Student: Which surface of the target, a DUF2591 domain-containing protein from Gammaproteobacteria, does this 67-residue minibinder cover?

Target: MAYELMIWKDEGITLEDWLEAVDKCELTKPDTAGIELRNPSNGEKVSIQGAHGDVAVKFTEKGFLGLLNKTSWHTSFFFRHSYGAFVYTDSLELPENPVRIAAVKLAKLLDAKIIGEEDEEYHW

Starting design: METVRLTLKVGGFEVRAEIPKDKGSFYKALQLFEDAVAELSSRRLSADEIASAEAQLEALRERYLGQ

Tutor: Mostly strands and their adjoining loops. The binder's second strand pairs with the target's at Arg38, while its first helix lies across target Ile35, Leu37, Ile48 and Phe78 and reaches the acidic Asp31 and Asp54. All structures and outcomes here are predictions from models, untested by experiment. Each trial is compared with the baseline, the best design so far.

Student: What happens with methionine in place of the binder's Tyr27 and arginine in place of Gln31?

Tutor: Both sit in the first helix. Tyr27 hydrogen-bonds to target Glu4 and rests on Phe78 and Val87, while Gln31 has no steady partner. The variant outperforms the start in silico and becomes the baseline. Met27 keeps the hydrophobic contacts without the hydrogen bond, and Arg31 forms a salt bridge with target Asp54. Either substitution could be responsible.

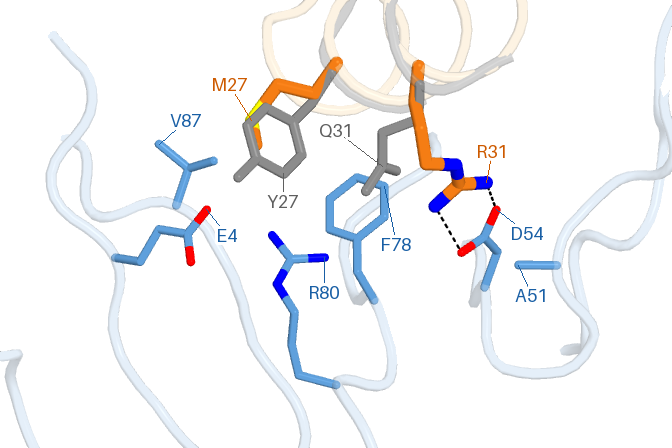
Methionine replaces Tyr27 and arginine replaces Gln31, with old side chains gray, new ones orange, and target residues including Glu4, Asp54 and Phe78 blue. Each close-up shows one of several predicted models, with close polar atoms joined by dashes; the discussion ignores those that don't recur across predictions.

Student: How about leucine in place of both Gly12 and Phe13, with glutamine in place of Lys28?

Tutor: Gly12, in a loop, grazes target Arg38 to Pro40. Phe13, on the second strand, covers target Leu37 to Asn39 and Glu44 to Val46. Lys28, in the first helix, pairs with target Asp54 and hydrogen-bonds to the backbone of Asp31 and Ala33. Predicted binding is sharply reduced, and the binder cannot be placed reliably. Losing the lysine's charge is a plausible cause, though not isolated here.

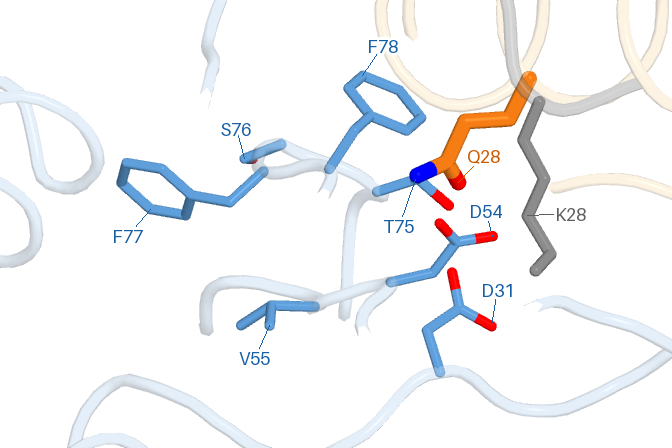
Glutamine in place of Lys28, laid onto the earlier pose near target Asp31, Asp54 and Thr75.

Student: And leucine in place of both Phe13 and Glu14?

Tutor: Phe13 covers that same patch, while Glu14 touches target Pro40 and bonds backbone to backbone with Arg38. Predicted binding is essentially unchanged, so the baseline stays. Contacts with target Lys45 and Pro40 go, but leucine seems to cover enough of the patch, and strand pairing needs no particular side chain.

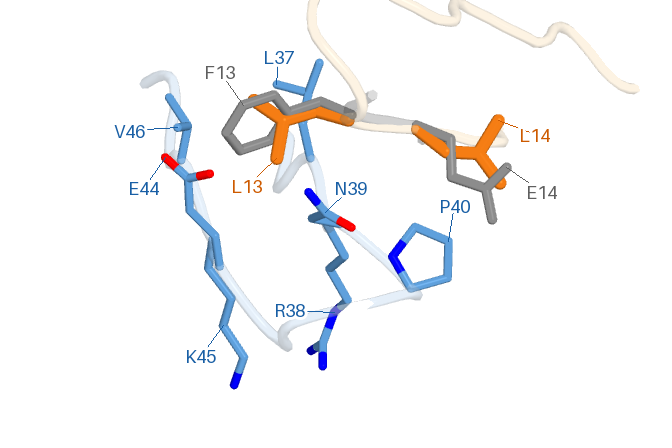
Leucines in place of Phe13 and Glu14, beside target Leu37 to Pro40.

Student: What does isoleucine in place of Ala29 do?

Tutor: Ala29, in the first helix, makes no steady contact with the target. Predicted binding is improved, and the substitution is carried forward. Ile29 only brushes target Ile35, which hardly explains the gain; the larger hydrophobic side chain may help the binder's own packing.

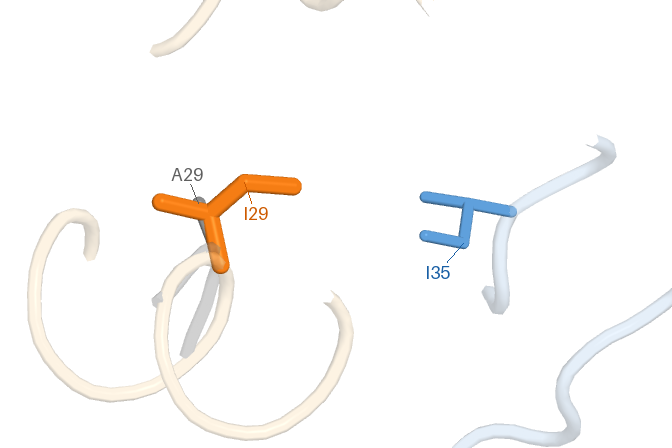
Isoleucine in place of Ala29, near target Ile35.

Student: What about tyrosine in place of Phe13, aspartate in place of Lys21 and asparagine in place of Asp35?

Tutor: Phe13 lies on its strand patch, loop residue Lys21 has no steady partner, and Asp35 in the first helix skims target Ile48. This variant underperforms in silico. Tyr13 hydrogen-bonds to target Glu44 and binder Lys28 gains a salt bridge with target Asp31, but binder Arg43 loses its bridge to Glu44. Binder Val15 and Phe33 also leave target Glu36 and Ile35, respectively. The losses may outweigh the gains.

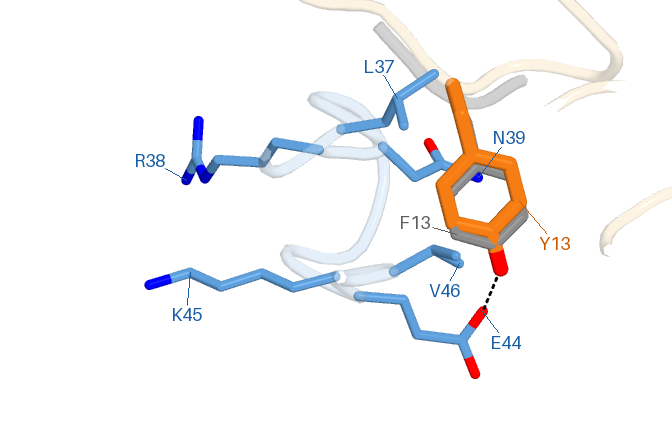
Tyrosine in place of Phe13, with target Leu37, Glu44 and Val46.

Student: And tyrosine in place of Leu32, with isoleucine in place of Leu65?

Tutor: Leu32, in the first helix, sits against target Gly34 and Ile35. Leu65, in the second, shares a backbone hydrogen bond with target Met1. Predicted binding is greatly reduced, with no dependable arrangement of the complex. A ring may be too bulky so near the target's backbone, although Ile65 could contribute.

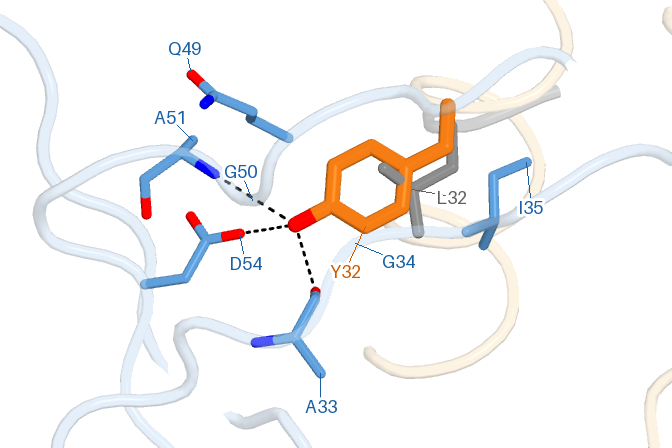
Tyrosine in place of Leu32, near target Gly34 and Ile35.

Student: What follows from tyrosine in place of Leu8, lysine in place of Asp22 and valine in place of Lys28?

Tutor: Leu8, on the first strand, just reaches target Leu37; loop residue Asp22 hydrogen-bonds to target His74; Lys28 engages the acidic site. The design underperforms badly in silico, and its placement is uncertain. Valine cannot supply lysine's polar bonds, but all three substitutions are suspects.

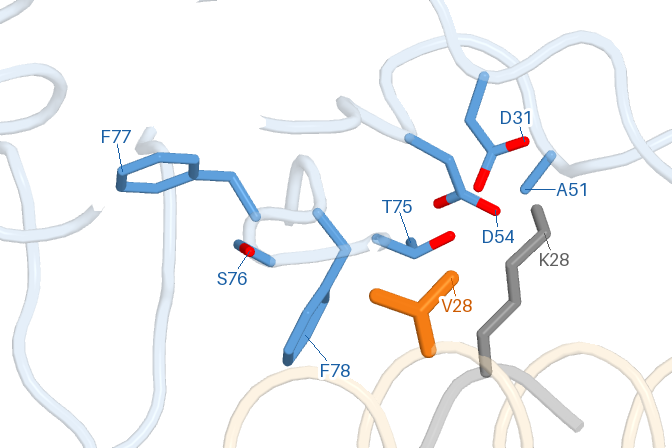
Valine in place of Lys28, near target Asp31, Asp54 and Phe78.

Student: How about glutamine in place of the binder's Met1, with tyrosine in place of Phe13?

Tutor: That terminal methionine leans on target Ser72 and His74, and Phe13 on the strand patch. Predicted binding is about the same, and neither is kept. Gln1 makes only faint contacts. Tyr13 again bonds to target Glu44 as binder Arg43 lets go, so that exchange alone probably does not explain the earlier decline with tyrosine.

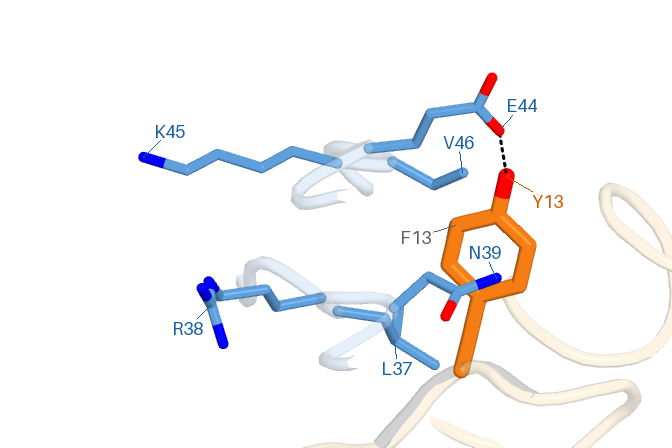
Tyrosine in place of Phe13, beside target Glu44, Lys45 and Val46.

Student: And glycine in place of Arg44, leucine in place of Glu54 and aspartate in place of Gly66?

Tutor: Binder Arg44, in a loop, and Glu54, in the second helix, have no steady target contacts. Gly66, in the tail, bonds backbone to backbone with target Met1. The combination outperforms the baseline in silico and replaces it. Asp66 hydrogen-bonds to that same backbone, binder Lys28 adds a salt bridge with target Asp31, and binder Arg43 settles on target Val46. The benefit may be indirect, and no single substitution can claim it.

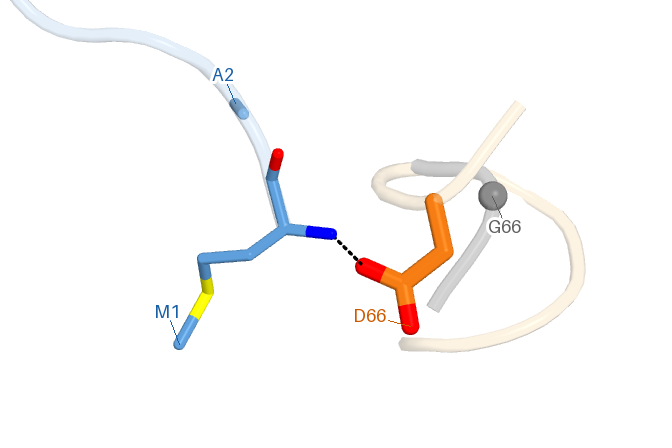
Aspartate in place of Gly66, with target Met1 and Ala2.

Student: What about phenylalanine in place of Leu32, isoleucine in place of Ala36 and glutamate in place of Arg43?

Tutor: Along the first helix, Leu32 meets target Gly34 and Ile35, Ala36 meets target Leu37 and Ile48, and Arg43 meets target Val46. Predicted binding is steeply reduced, and no convincing complex emerges. Larger side chains may crowd this face, and the new glutamate may repel target Glu44.

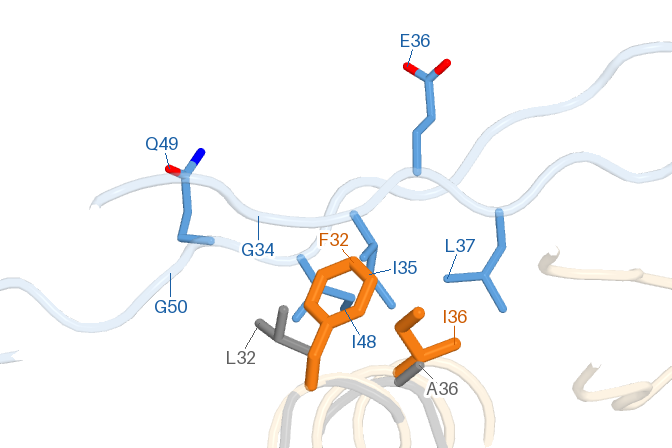
Phenylalanine in place of Leu32 and isoleucine in place of Ala36, laid onto the earlier pose near target Ile35, Leu37 and Ile48.

Student: And methionine in place of Lys28, with glycine in place of Ala36?

Tutor: Lys28 now bridges target Asp31 and Asp54, and Ala36 nestles against target Leu37 and Ile48. The pair underperforms by a wide margin in silico. Met28 touches target Thr75 and Phe78 but makes none of the polar bonds, Gly36 scarcely reaches its neighbors, and binder Asp22 loses its bond to target His74. Both lost charge and a more flexible helix could matter.

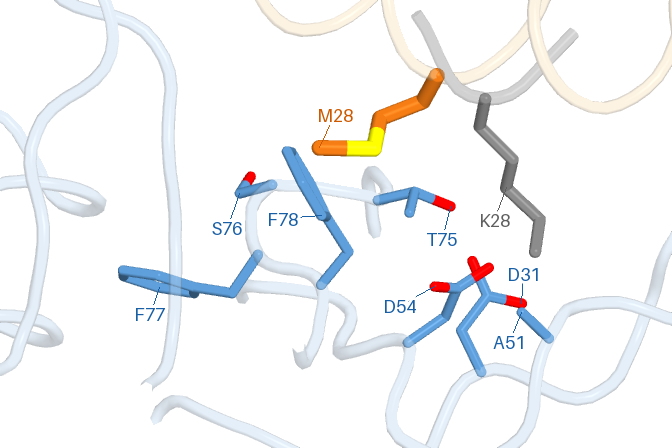
Methionine in place of Lys28, near target Asp54, Thr75 and Phe78.

Student: What of isoleucine in place of Val15, alanine in place of Pro20 and arginine in place of Lys28?

Tutor: On the second strand, Val15 contacts target Ile35 and Leu37, and Pro20 contacts target His74. Lys28 holds both aspartates. Predicted binding is strongly reduced. Arg28 keeps the salt bridges and backbone bonds, but Ile15 loses target Ile35 and Ala20 hardly reaches His74. Poorer strand packing or arginine's bulk could be the cause.

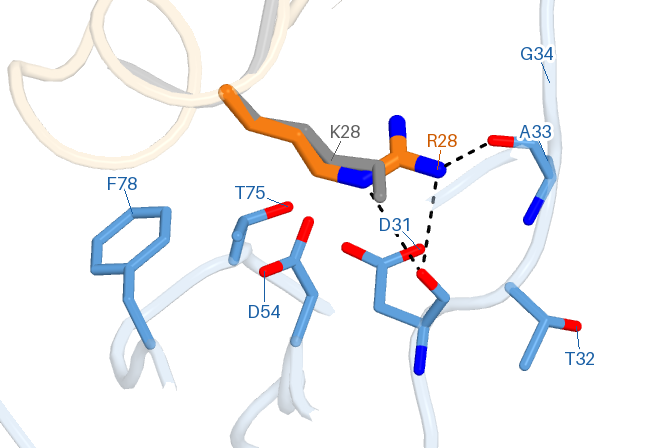
Arginine in place of Lys28, with target Asp31, Ala33 and Asp54.

Student: And asparagine in place of Lys28, alone?

Tutor: Lys28 ties together the target's two aspartates and nearby backbone. The variant falls far below the baseline in silico, without a trustworthy docking position. This isolates the lysine's importance: asparagine is uncharged and probably too short for that network.

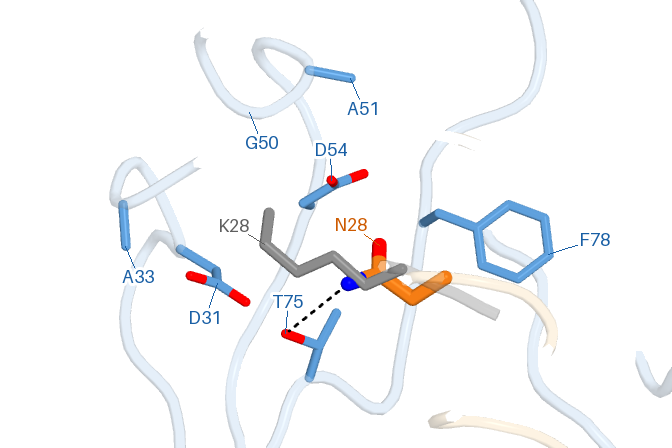
Asparagine in place of Lys28, near target Asp31, Ala33 and Asp54.

Student: How about tyrosine in place of Phe13 and asparagine in place of Gln67?

Tutor: Phe13 occupies the strand patch, while terminal Gln67 has no steady partner in this baseline. Predicted binding is effectively unchanged, and the baseline stands. Tyr13 adds its bond to target Glu44, and Asn67 stays unengaged.

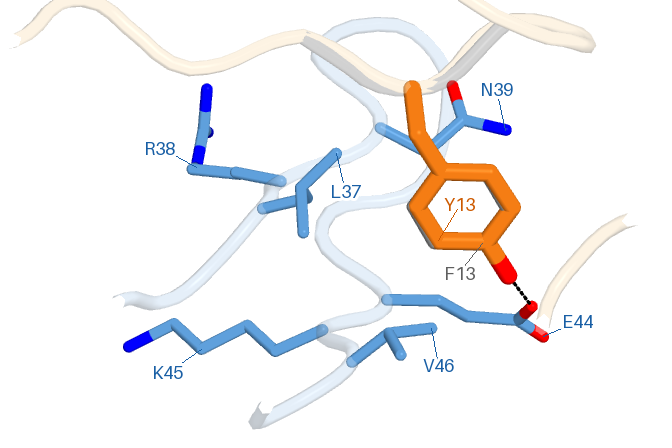
Tyrosine in place of Phe13, alongside target Arg38, Asn39 and Glu44.

Student: And tryptophan in place of Phe13, with isoleucine in place of Phe26?

Tutor: Phe13 spans the patch around target Leu37 and Val46; Phe26, in the first helix, makes no lasting target contact. Here predicted binding is reduced. Trp13 reaches the same residues, but binder Met1 loses target Ser72 and binder Glu14 loses target Pro40. The bigger ring may shift the strand, or Ile26 may disturb the fold.

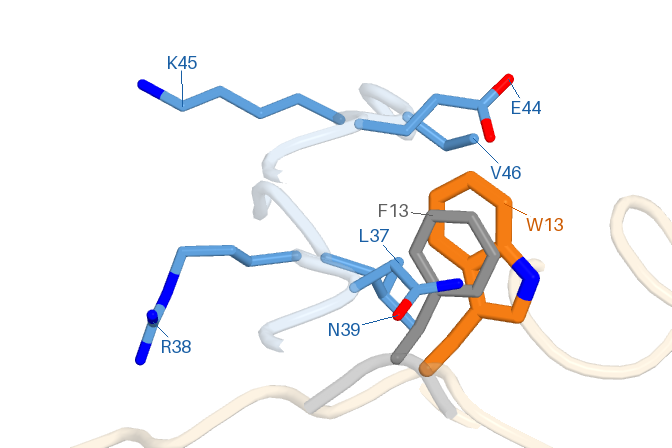
Tryptophan in place of Phe13, with target Leu37, Asn39 and Val46.

Student: What about arginine in place of Gly12, glutamate in place of Leu65 and serine in place of Asp66?

Tutor: Gly12 lightly touches target Arg38 to Pro40, Leu65 grazes target Met1 and Ala2, and Asp66 bonds to that methionine's backbone. The variant roughly ties in silico and is not adopted. Arg12 forms a salt bridge with target Glu44, Glu65 bonds to the backbone of target Met1 and Ala2, and Ser66 disengages. Such peripheral polar contacts may gain little over contact with water.

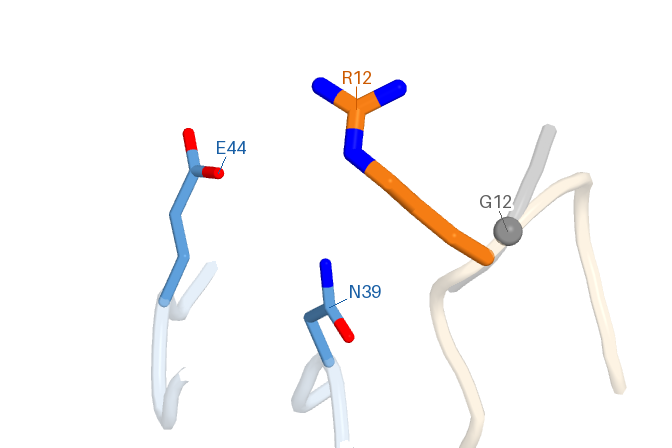
Arginine in place of Gly12, with target Asn39 and Glu44.

Student: And tyrosine in place of Phe13 by itself?

Tutor: Phe13 covers target Leu37 to Asn39 and Glu44 to Val46. Predicted binding is practically unchanged, so phenylalanine stays. Tyrosine keeps those contacts and hydrogen-bonds to Glu44, which perhaps only repays the cost of stripping water from its hydroxyl.

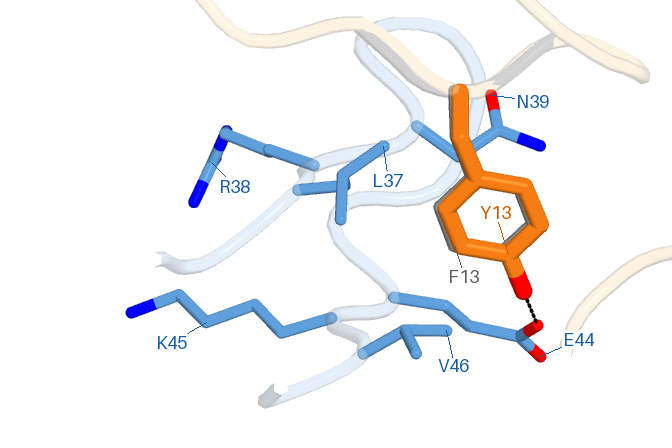
Tyrosine in place of Phe13, against target Leu37 to Asn39 and Glu44 to Val46.

Student: Which design is best overall?

Tutor: The one carrying Met27, Ile29, Arg31, Gly44, Leu54 and Asp66, which far outperforms the start in silico and has a confidently predicted interface. Its Arg31 no longer bridges target Asp54 and lies near the like-charged target Arg80, so that early salt bridge looks dispensable.

Final design: METVRLTLKVGGFEVRAEIPKDKGSFMKILRLFEDAVAELSSRGLSADEIASALAQLEALRERYLDQ

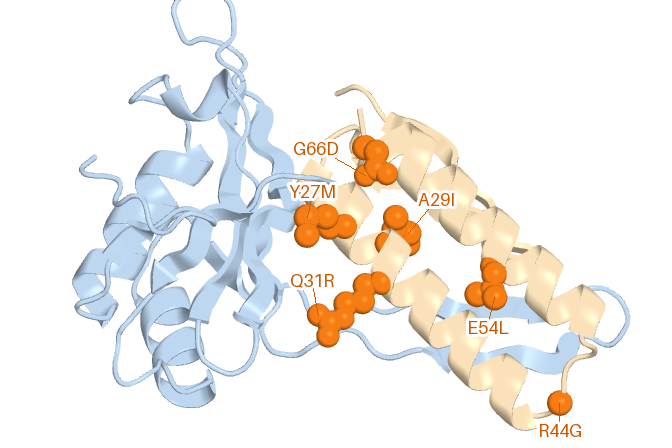
The final complex, with the target pale blue, the binder pale orange and side chains that differ from the start as orange spheres.

Student: What does this target want from a binder?

Tutor: Most clearly, the predictions favor lysine at binder position 28, reaching target Asp31, Asp54 and the nearby backbone. Every variant replacing it fares far worse, though only asparagine is tried alone. They also favor a strand paired with target Arg38 and a sizeable hydrophobic side chain at binder position 13, where phenylalanine, tyrosine and apparently leucine serve.

On evidence from combined substitutions, they favor keeping binder Leu32 and the small Ala36 against target Ile35, Leu37 and Ile48, binder Val15 and Pro20 along the strand, and hydrophobic Met27 over target Phe78 and Val87. They argue against neutral residues at 28, aromatic rings at 32, and counting on extra polar bonds at the rim to improve predicted binding.